Substitutions in a minibinder against an ATP cone domain-containing protein

Our target is an ATP cone domain-containing protein from Pseudomonas syringae group genomosp. 7.

Target sequence: FERVQLRELMVIKKTGRKVPFNRDKLVRSFEVALRKRPVERDRIERAVSGIVRRLESSGETEISCEQIGLQVLEAMKSLDDVGFVRYAS

Starting binder: GELAKAKRRVRRARNEGLIKLFLAFLDKLMDPDPSGKLEKRAIKLFIKDSDEIFATFAKYMKKIKTVKDAKKYEKKMKALGKEKLKAMEAVN

The predicted pose of the binder on its target:
Amino acid sequence: FERVQLRELMVIKKTGRKVPFNRDKLVRSFEVALRKRPVERDRIERAVSGIVRRLESSGETEISCEQIGLQVLEAMKSLDDVGFVRYAS
Amino acid sequence: GELAKAKRRVRRARNEGLIKLFLAFLDKLMDPDPSGKLEKRAIKLFIKDSDEIFATFAKYMKKIKTVKDAKKYEKKMKALGKEKLKAMEAVN
């Protein structure tokens, strides 16, 4: 029972269009969103690796942009409680 | 009290706008972009518009004296967030 590799993972857009998941773009989105916060790059890399690990372990080859977004929001909250956005409430 | 609750709704409206803007931004970054121009445009717009949302929120909070003020600015924050979301969705 093999885990889905990241290179095989596709993102399903609202239009139904499928695009390859791009880890570097995910890292970039965090860097931009947290540009004014005291969050080290190593912490961002670890958070992204955690998101990727969770997506790979799901066994699915296609995931919605919404599903990725939910993972990203949770990770962002963990990285900076006071930072860009606090979503928990 | 009631004013504090109303102010929290304004902050929540800001956060909802920022969340939707960020998710639209991430969506754009995932599009194929061999030239890198889509990414540069999306990043520039995200920085400009997220900064504007935060600045507008700070300005509105200074003006709130009553619950009526807060309700007005809650609506304005929601409209601003919607405007910026549409702009990000239009980036090509």
């Amino acid at each position: 029972f093999e885990r889905v590799q990241l290179r095989e993972l596709m993102v399903i857009k609202k239009t139904g269009r499928k695009v390859p998941f791009n880890r570097d773009k995910l890292v970039r989105s965090f860097e931009v969103a947290l540009r004014k916060r005291p969050v080290e790059r190593d912490r961002i890399e670890r958070a992204v690796s955690g998101i990727v690990r969770r997506l790979e372990s799901s066994g699915e080859t296609e995931i919605s942009c919404e599903q990725i977004g939910l993972q990203v929001l949770e990770a962002m909250k963990s990285l900076d409680d006071v930072g860009f956005v606090r979503y928990a409430s | 009290g009631e004013l504090a609750k109303a102010k929290r709704r304004v902050r929540r409206a800001r956060n909802e706008g920022l969340i939707k803007l960020f998710l639209a931004f991430l969506d754009k970054l995932m599009d194929p972009d061999p030239s890198g121009k889509l990414e540069k445009r999306a990043i520039k717009l995200f920085i400009k518009d997220s900064d504007e949302i935060f600045a507008t929120f700070a300005k509105y909070m200074k003006k709130i004296k009553t619950v009526k003020d807060a309700k007005k600015y809650e609506k304005k924050m929601k409209a601003l967030g919607k405007e910026k979301l549409k702009a990000m969705e239009a980036v090509n």

Every structure and every effect on binding here comes from computation, so treat them as plausible estimates that no experiment has checked.

We begin with p.Ile43Lys, which is predicted to be tolerated. In the binder's second helix, Ile43 lies against the target's Arg28 and Val32, and lysine keeps only Val32. Nearby, binder Glu39 loses its salt bridge to target Lys25, while the backbone of binder residues 29 and 31 gains hydrogen bonds to that lysine. These changes may offset each other. The starting design remains the parent, the best so far, on which we build.

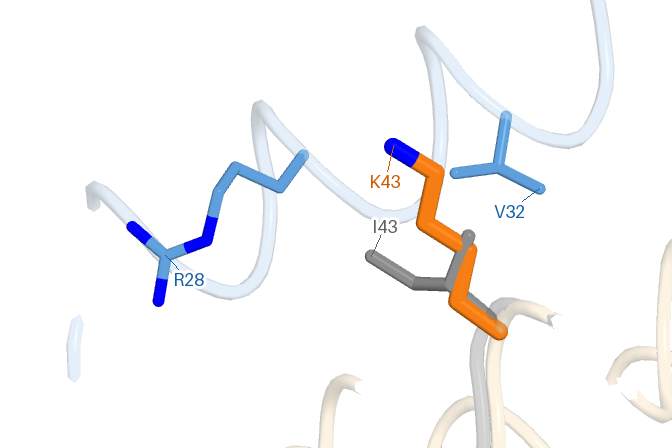
The p.Ile43Lys site with target Arg28 and Val32, showing the old side chain in gray, the new one in orange and target residues in blue. The close-ups each come from a single predicted structure, whose polar contacts are dashed; some don't hold up in repeat predictions, and the text doesn't count them.

With p.Asp27Glu, in the first helix, predicted affinity stays about level. Both acids rest against the target's Lys13 and Cys65, but the longer glutamate trades a salt bridge with Lys13 for a hydrogen bond to the backbone of Lys14. That looks like an even exchange, and we keep aspartate.

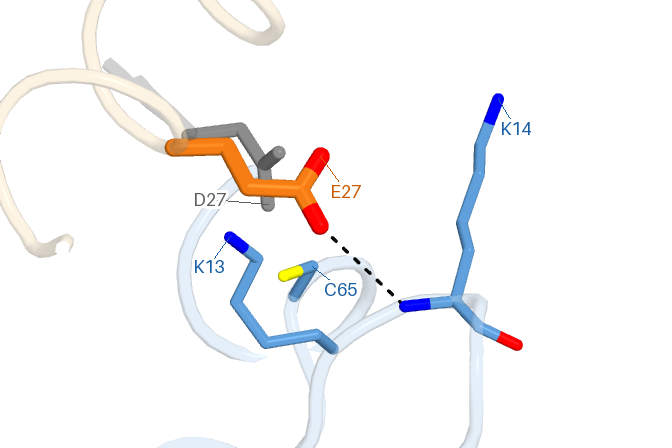
A close view of p.Asp27Glu beside target Lys13, Lys14 and Cys65.

Further along that helix, p.Leu29Arg is expected neither to help nor to hurt. Leucine touches the target's Lys25 and Ser29; arginine stays against Lys25 and forms hydrogen bonds with both. Meanwhile, binder Met30 loses some packing and Glu39 loses its bridge to Lys25, perhaps cancelling any benefit. The parent is unchanged.

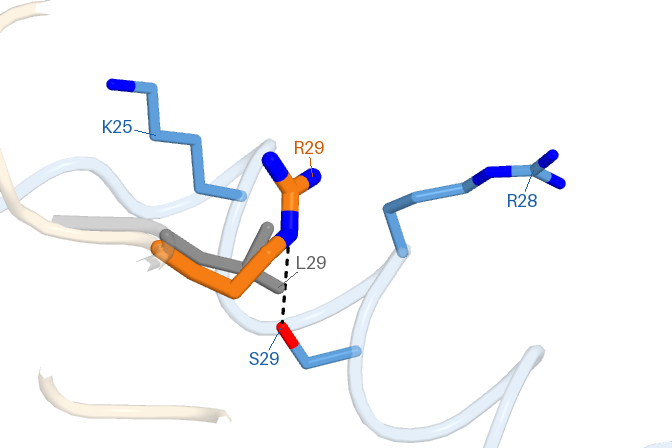
Substitution p.Leu29Arg with target Lys25, Arg28 and Ser29.

Back on the second helix, p.Ile47Ser has a neutral predicted effect. Isoleucine packs against target Val32 and Arg35, whereas the small serine leaves only a hydrogen bond from its backbone to Arg35. This particular hydrophobic contact seems dispensable, but removing it gains nothing, so isoleucine stays.

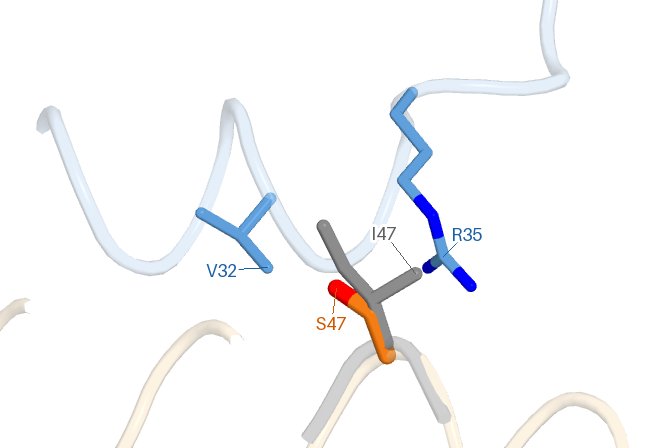
Target Val32 and Arg35 around p.Ile47Ser.

Now take p.Phe25Trp, in the first helix, which is predicted to strengthen binding. Tryptophan meets the same target residues as phenylalanine, Ser29 and Val32, so its list of partners does not explain the gain. Look instead at its neighbors. Binder Phe22 leaves target Ser29 and Ala33 and picks up Leu73. Binder Leu26 exchanges the target's own Leu26 for Ile68, and binder Asp27 gains a hydrogen bond to the Lys14 backbone. The larger ring may be seating the helix a little differently. This design becomes the parent.

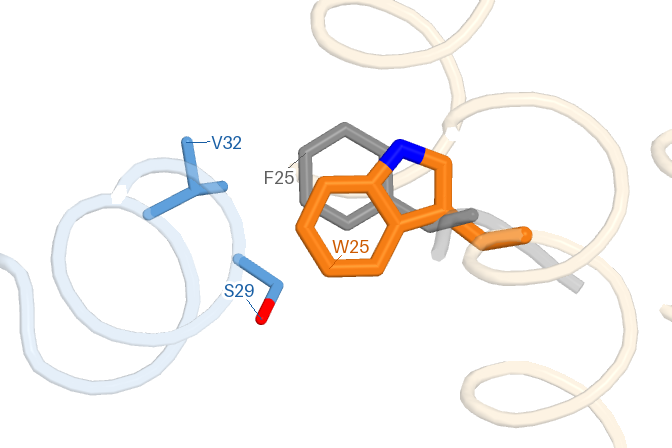
Substitution p.Phe25Trp next to target Ser29 and Val32.

On this new parent, p.Ile47Glu leaves predicted affinity essentially unchanged. Glutamate preserves the packing against target Val32 and Arg35 and adds a backbone hydrogen bond to Arg35. You might expect an acid to form a salt bridge with that arginine, but none appears. We stay with isoleucine.

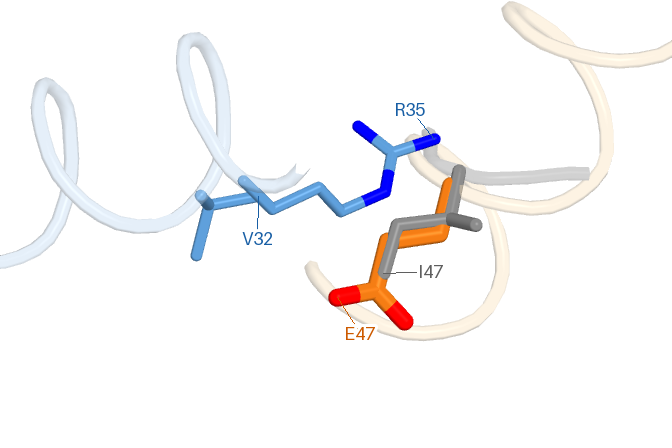
A close view of p.Ile47Glu with target Val32 and Arg35.

In the loop after the first helix, p.Asp31Glu is predicted to be tolerated. Aspartate forms salt bridges with target Lys13 and Arg17, and its backbone hydrogen-bonds to Lys25. Glutamate retains these, giving up only the packing against Lys13. Either length of acid apparently reaches this basic patch, and the parent stands.

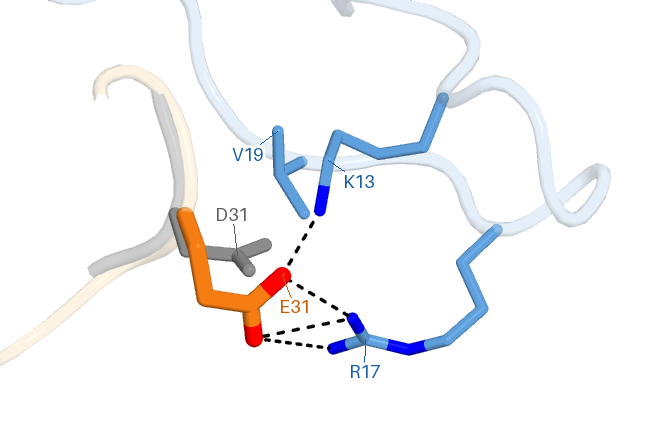
Substitution p.Asp31Glu near target Lys13, Arg17 and Val19.

Next comes p.Phe22Leu, and predicted affinity decreases sharply. From the first helix, Phe22 spans a nonpolar surface made of the target's Gly69, Val72, Leu73, Met76 and Phe84. Leucine reaches only Met76 and Phe84, and binder Leu26 also loses its contact with target Ile68. Notice that leucine is itself hydrophobic, so the likely problem is size and shape: it cannot cover what the broad, flat ring does. We keep Phe22.

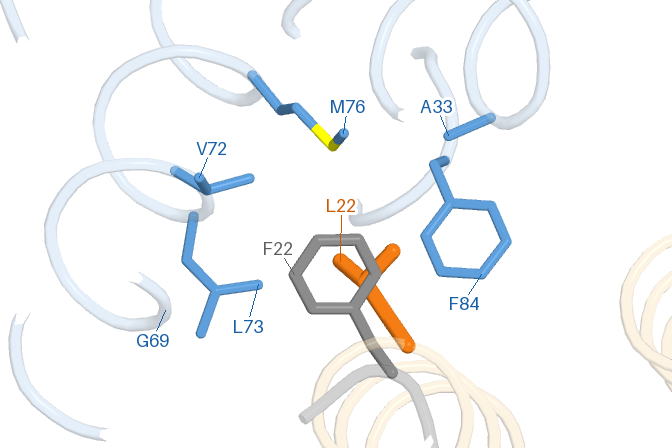
The p.Phe22Leu site among target Ala33, Gly69, Val72, Leu73, Met76 and Phe84.

One helical turn away, p.Leu26Phe is predicted to be advantageous. In the parent, this leucine touches target Cys65 and Ile68. Phenylalanine gives up Cys65, keeps Ile68 and extends to the target's Leu26, Ser29, Gly69 and Val72, while binder Leu23 gains target Leu70. The ring plausibly fills a space between target helices that leucine leaves partly empty, with glycine's lack of a side chain making room. We carry Phe26 forward alongside Trp25 as the new parent.

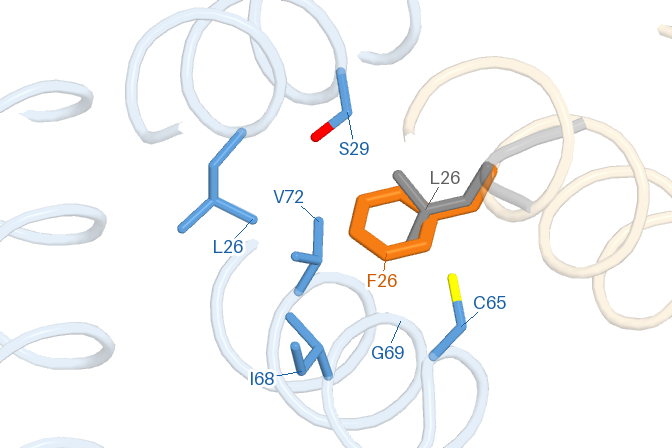
Substitution p.Leu26Phe among target Leu26, Ser29, Cys65, Ile68, Gly69 and Val72.

At the end of the first helix, p.Met30Ser is expected to hurt. Methionine lies against target Lys25 and Cys65; serine loses both and hydrogen-bonds to Lys13 instead. Binder Asp27 and Leu29 also shed some packing, and Glu39 loses its bridge to Lys25. The new polar contact probably cannot replace the surface that a long, flexible, nonpolar side chain covers. Methionine stays.

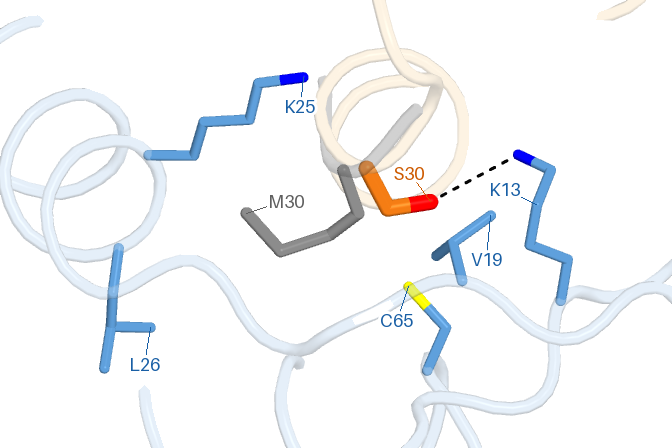
A close view of p.Met30Ser with target Lys13, Val19, Lys25, Leu26 and Cys65.

For p.Phe26Lys, the predicted effect is strongly negative. Lysine still touches the target's Leu26 and Val72 but loses Ser29, Ile68 and Gly69. The disturbance spreads: binder Phe22 comes off target Gly69 and Leu73, and binder Leu23 comes off Leu70. A slender chain with a charged tip presumably both underfills this largely nonpolar site and pays for being shielded from water. The parent keeps its phenylalanine.

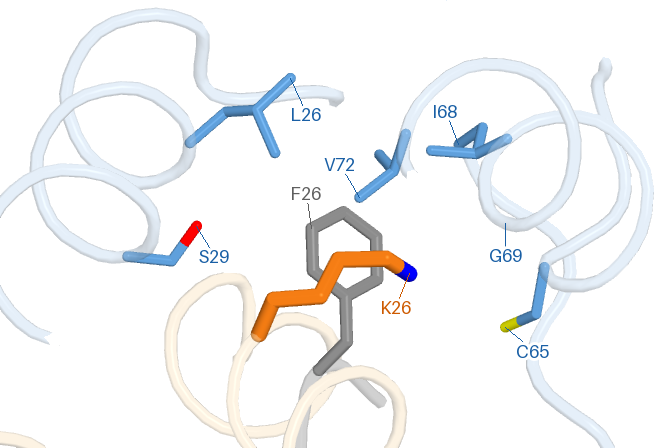
Target Leu26, Ser29, Cys65, Ile68, Gly69 and Val72 surrounding p.Phe26Lys.

Moving to the second helix, p.Phe46Trp makes little difference to predicted binding. Phenylalanine contacts target Val32 and Phe84, and tryptophan swaps Phe84 for Ala33. Binder Leu18 also loses Phe84, and binder Ser50 loses its hydrogen bond to Arg35. Here a larger ring seems to rearrange the interface without improving it, so we leave it out.

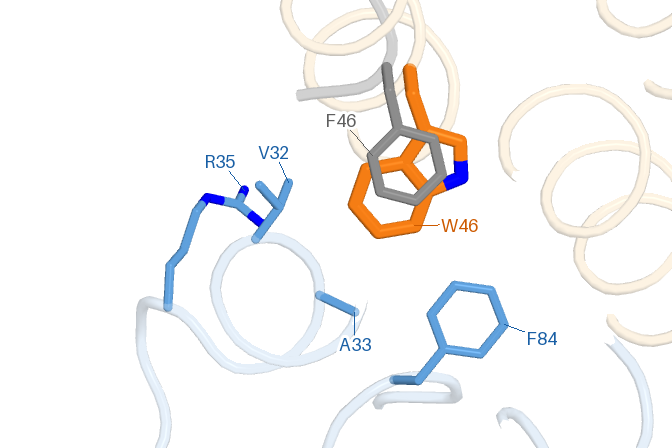
Substitution p.Phe46Trp with target Val32, Ala33, Arg35 and Phe84.

We return to p.Asp31Glu, now with Phe26 present, and the predicted effect is again neutral. As before, glutamate drops the packing on target Lys13 but holds the salt bridges to Lys13 and Arg17 and the backbone bond to Lys25. Aspartate remains.

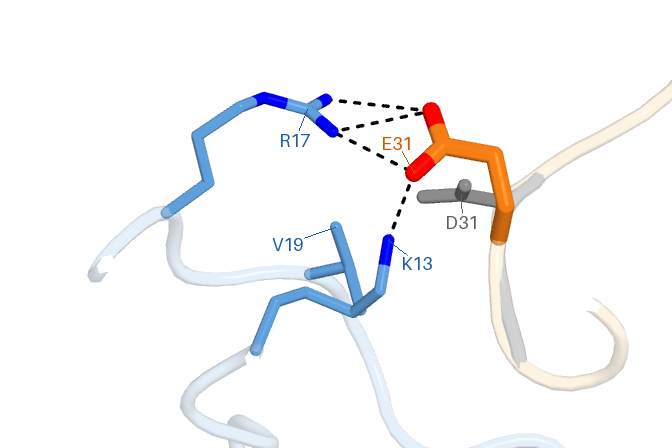
Target Lys13, Arg17 and Val19 beside p.Asp31Glu in the Phe26 parent.

Revisiting p.Asp27Glu on this parent, we find it is predicted to be tolerated. This time glutamate keeps all of aspartate's contacts with target Lys13, Lys14 and Cys65, and adds packing on Lys14 and a backbone hydrogen bond to Lys13. However, binder Asp31 stops packing on Lys13, and Glu89, in the third helix, loses its salt bridge to Lys14. The gains may come at those residues' expense, and we do not adopt it.

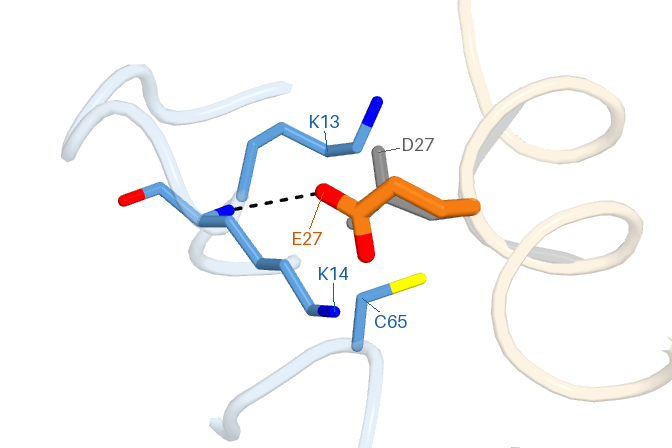
Substitution p.Asp27Glu in the Phe26 parent, with target Lys13, Lys14 and Cys65.

With p.Glu39Val, predicted affinity holds roughly steady. Glu39, in the second helix, forms salt bridges with target Lys25 and Arg28, while valine merely grazes Lys25. Elsewhere, binder Asn15 gains a contact with target Val85. The lost bridges may be worth little because water competes for such charges. The parent is retained.

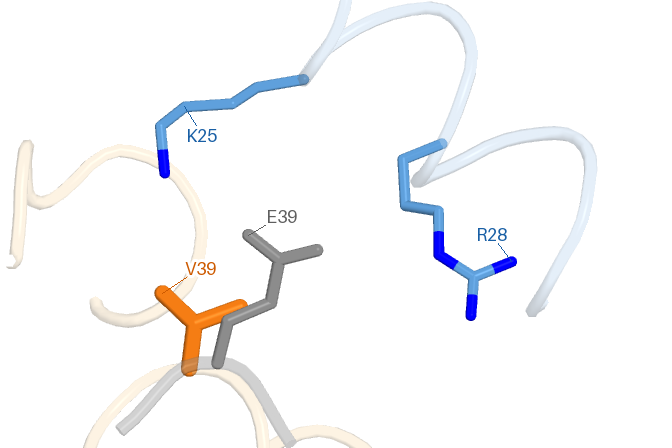
A close view of p.Glu39Val with target Lys25 and Arg28.

At the same position, p.Glu39Ala is also expected to leave binding much as it is. Alanine gives up both salt bridges and makes no lasting contact with the target. Taken with valine, this suggests that the interface depends little on this side chain. With no gain on offer, glutamate stays.

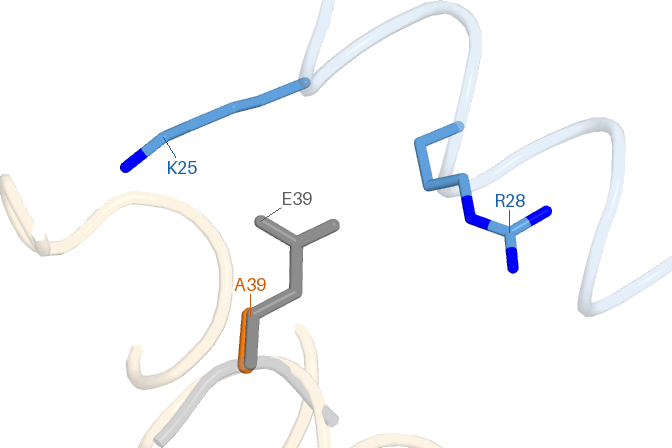
Substitution p.Glu39Ala opposite target Lys25 and Arg28.

Further down the second helix, p.Ser50Thr has no appreciable predicted effect. Like serine, threonine hydrogen-bonds to target Arg35 and touches Phe84, and binder Asn15 picks up target Val85. The hydroxyl is preserved and the extra methyl group seems to add little, so we keep serine.

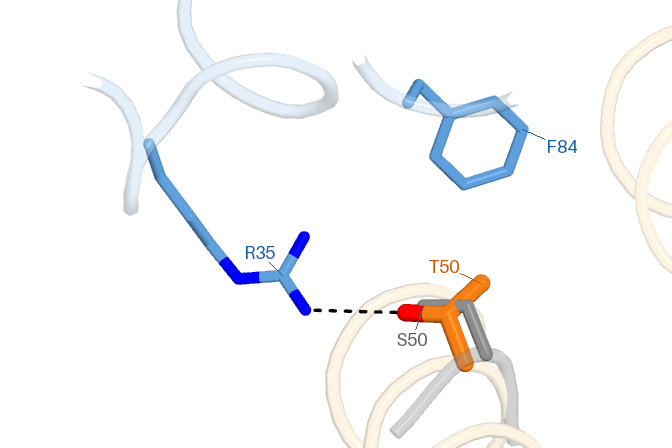
The p.Ser50Thr site with target Arg35 and Phe84.

The best design overall is therefore p.Phe25Trp + p.Leu26Phe. It is predicted to bind more strongly than the starting design, and its interface is modelled with confidence.

Final binder: GELAKAKRRVRRARNEGLIKLFLAWFDKLMDPDPSGKLEKRAIKLFIKDSDEIFATFAKYMKKIKTVKDAKKYEKKMKALGKEKLKAMEAVN

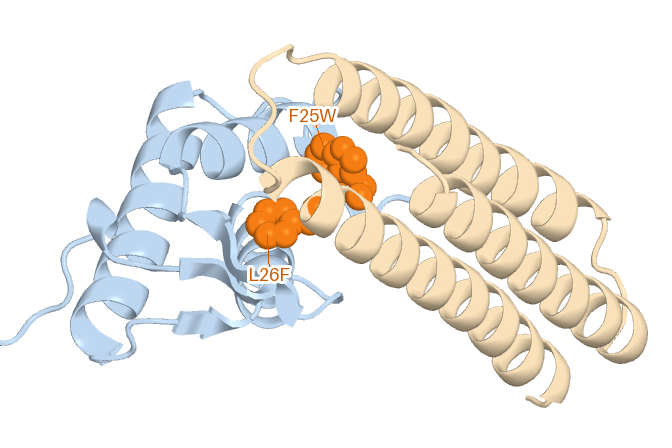
The whole final complex, with the target in pale blue, the binder in pale orange and the substituted side chains, Trp25 and Phe26, as orange spheres.

So what does this target want? The predictions favor large, nonpolar side chains along the binder's first helix. Position 22 does best with phenylalanine across target Gly69, Val72, Leu73, Met76 and Phe84. Position 26 prefers phenylalanine to leucine in the space lined by target Leu26, Ser29, Ile68, Gly69 and Val72. Beside them, tryptophan is favored at 25, over target Ser29 and Val32, and methionine at 30, against target Lys25 and Cys65.

Around that core, the predictions are more permissive. Either acid serves at binder positions 27 and 31, facing the target's basic patch of Lys13, Lys14 and Arg17, although we have not seen what removing those charges does. Positions 29, 39, 43, 46, 47 and 50 each accept the substitutions tried without a predicted gain. What the predictions argue against is shrinking the side chain at 22 or 30, putting a charged lysine at 26, and counting on an extra hydrogen bond to make up for lost packing in the core.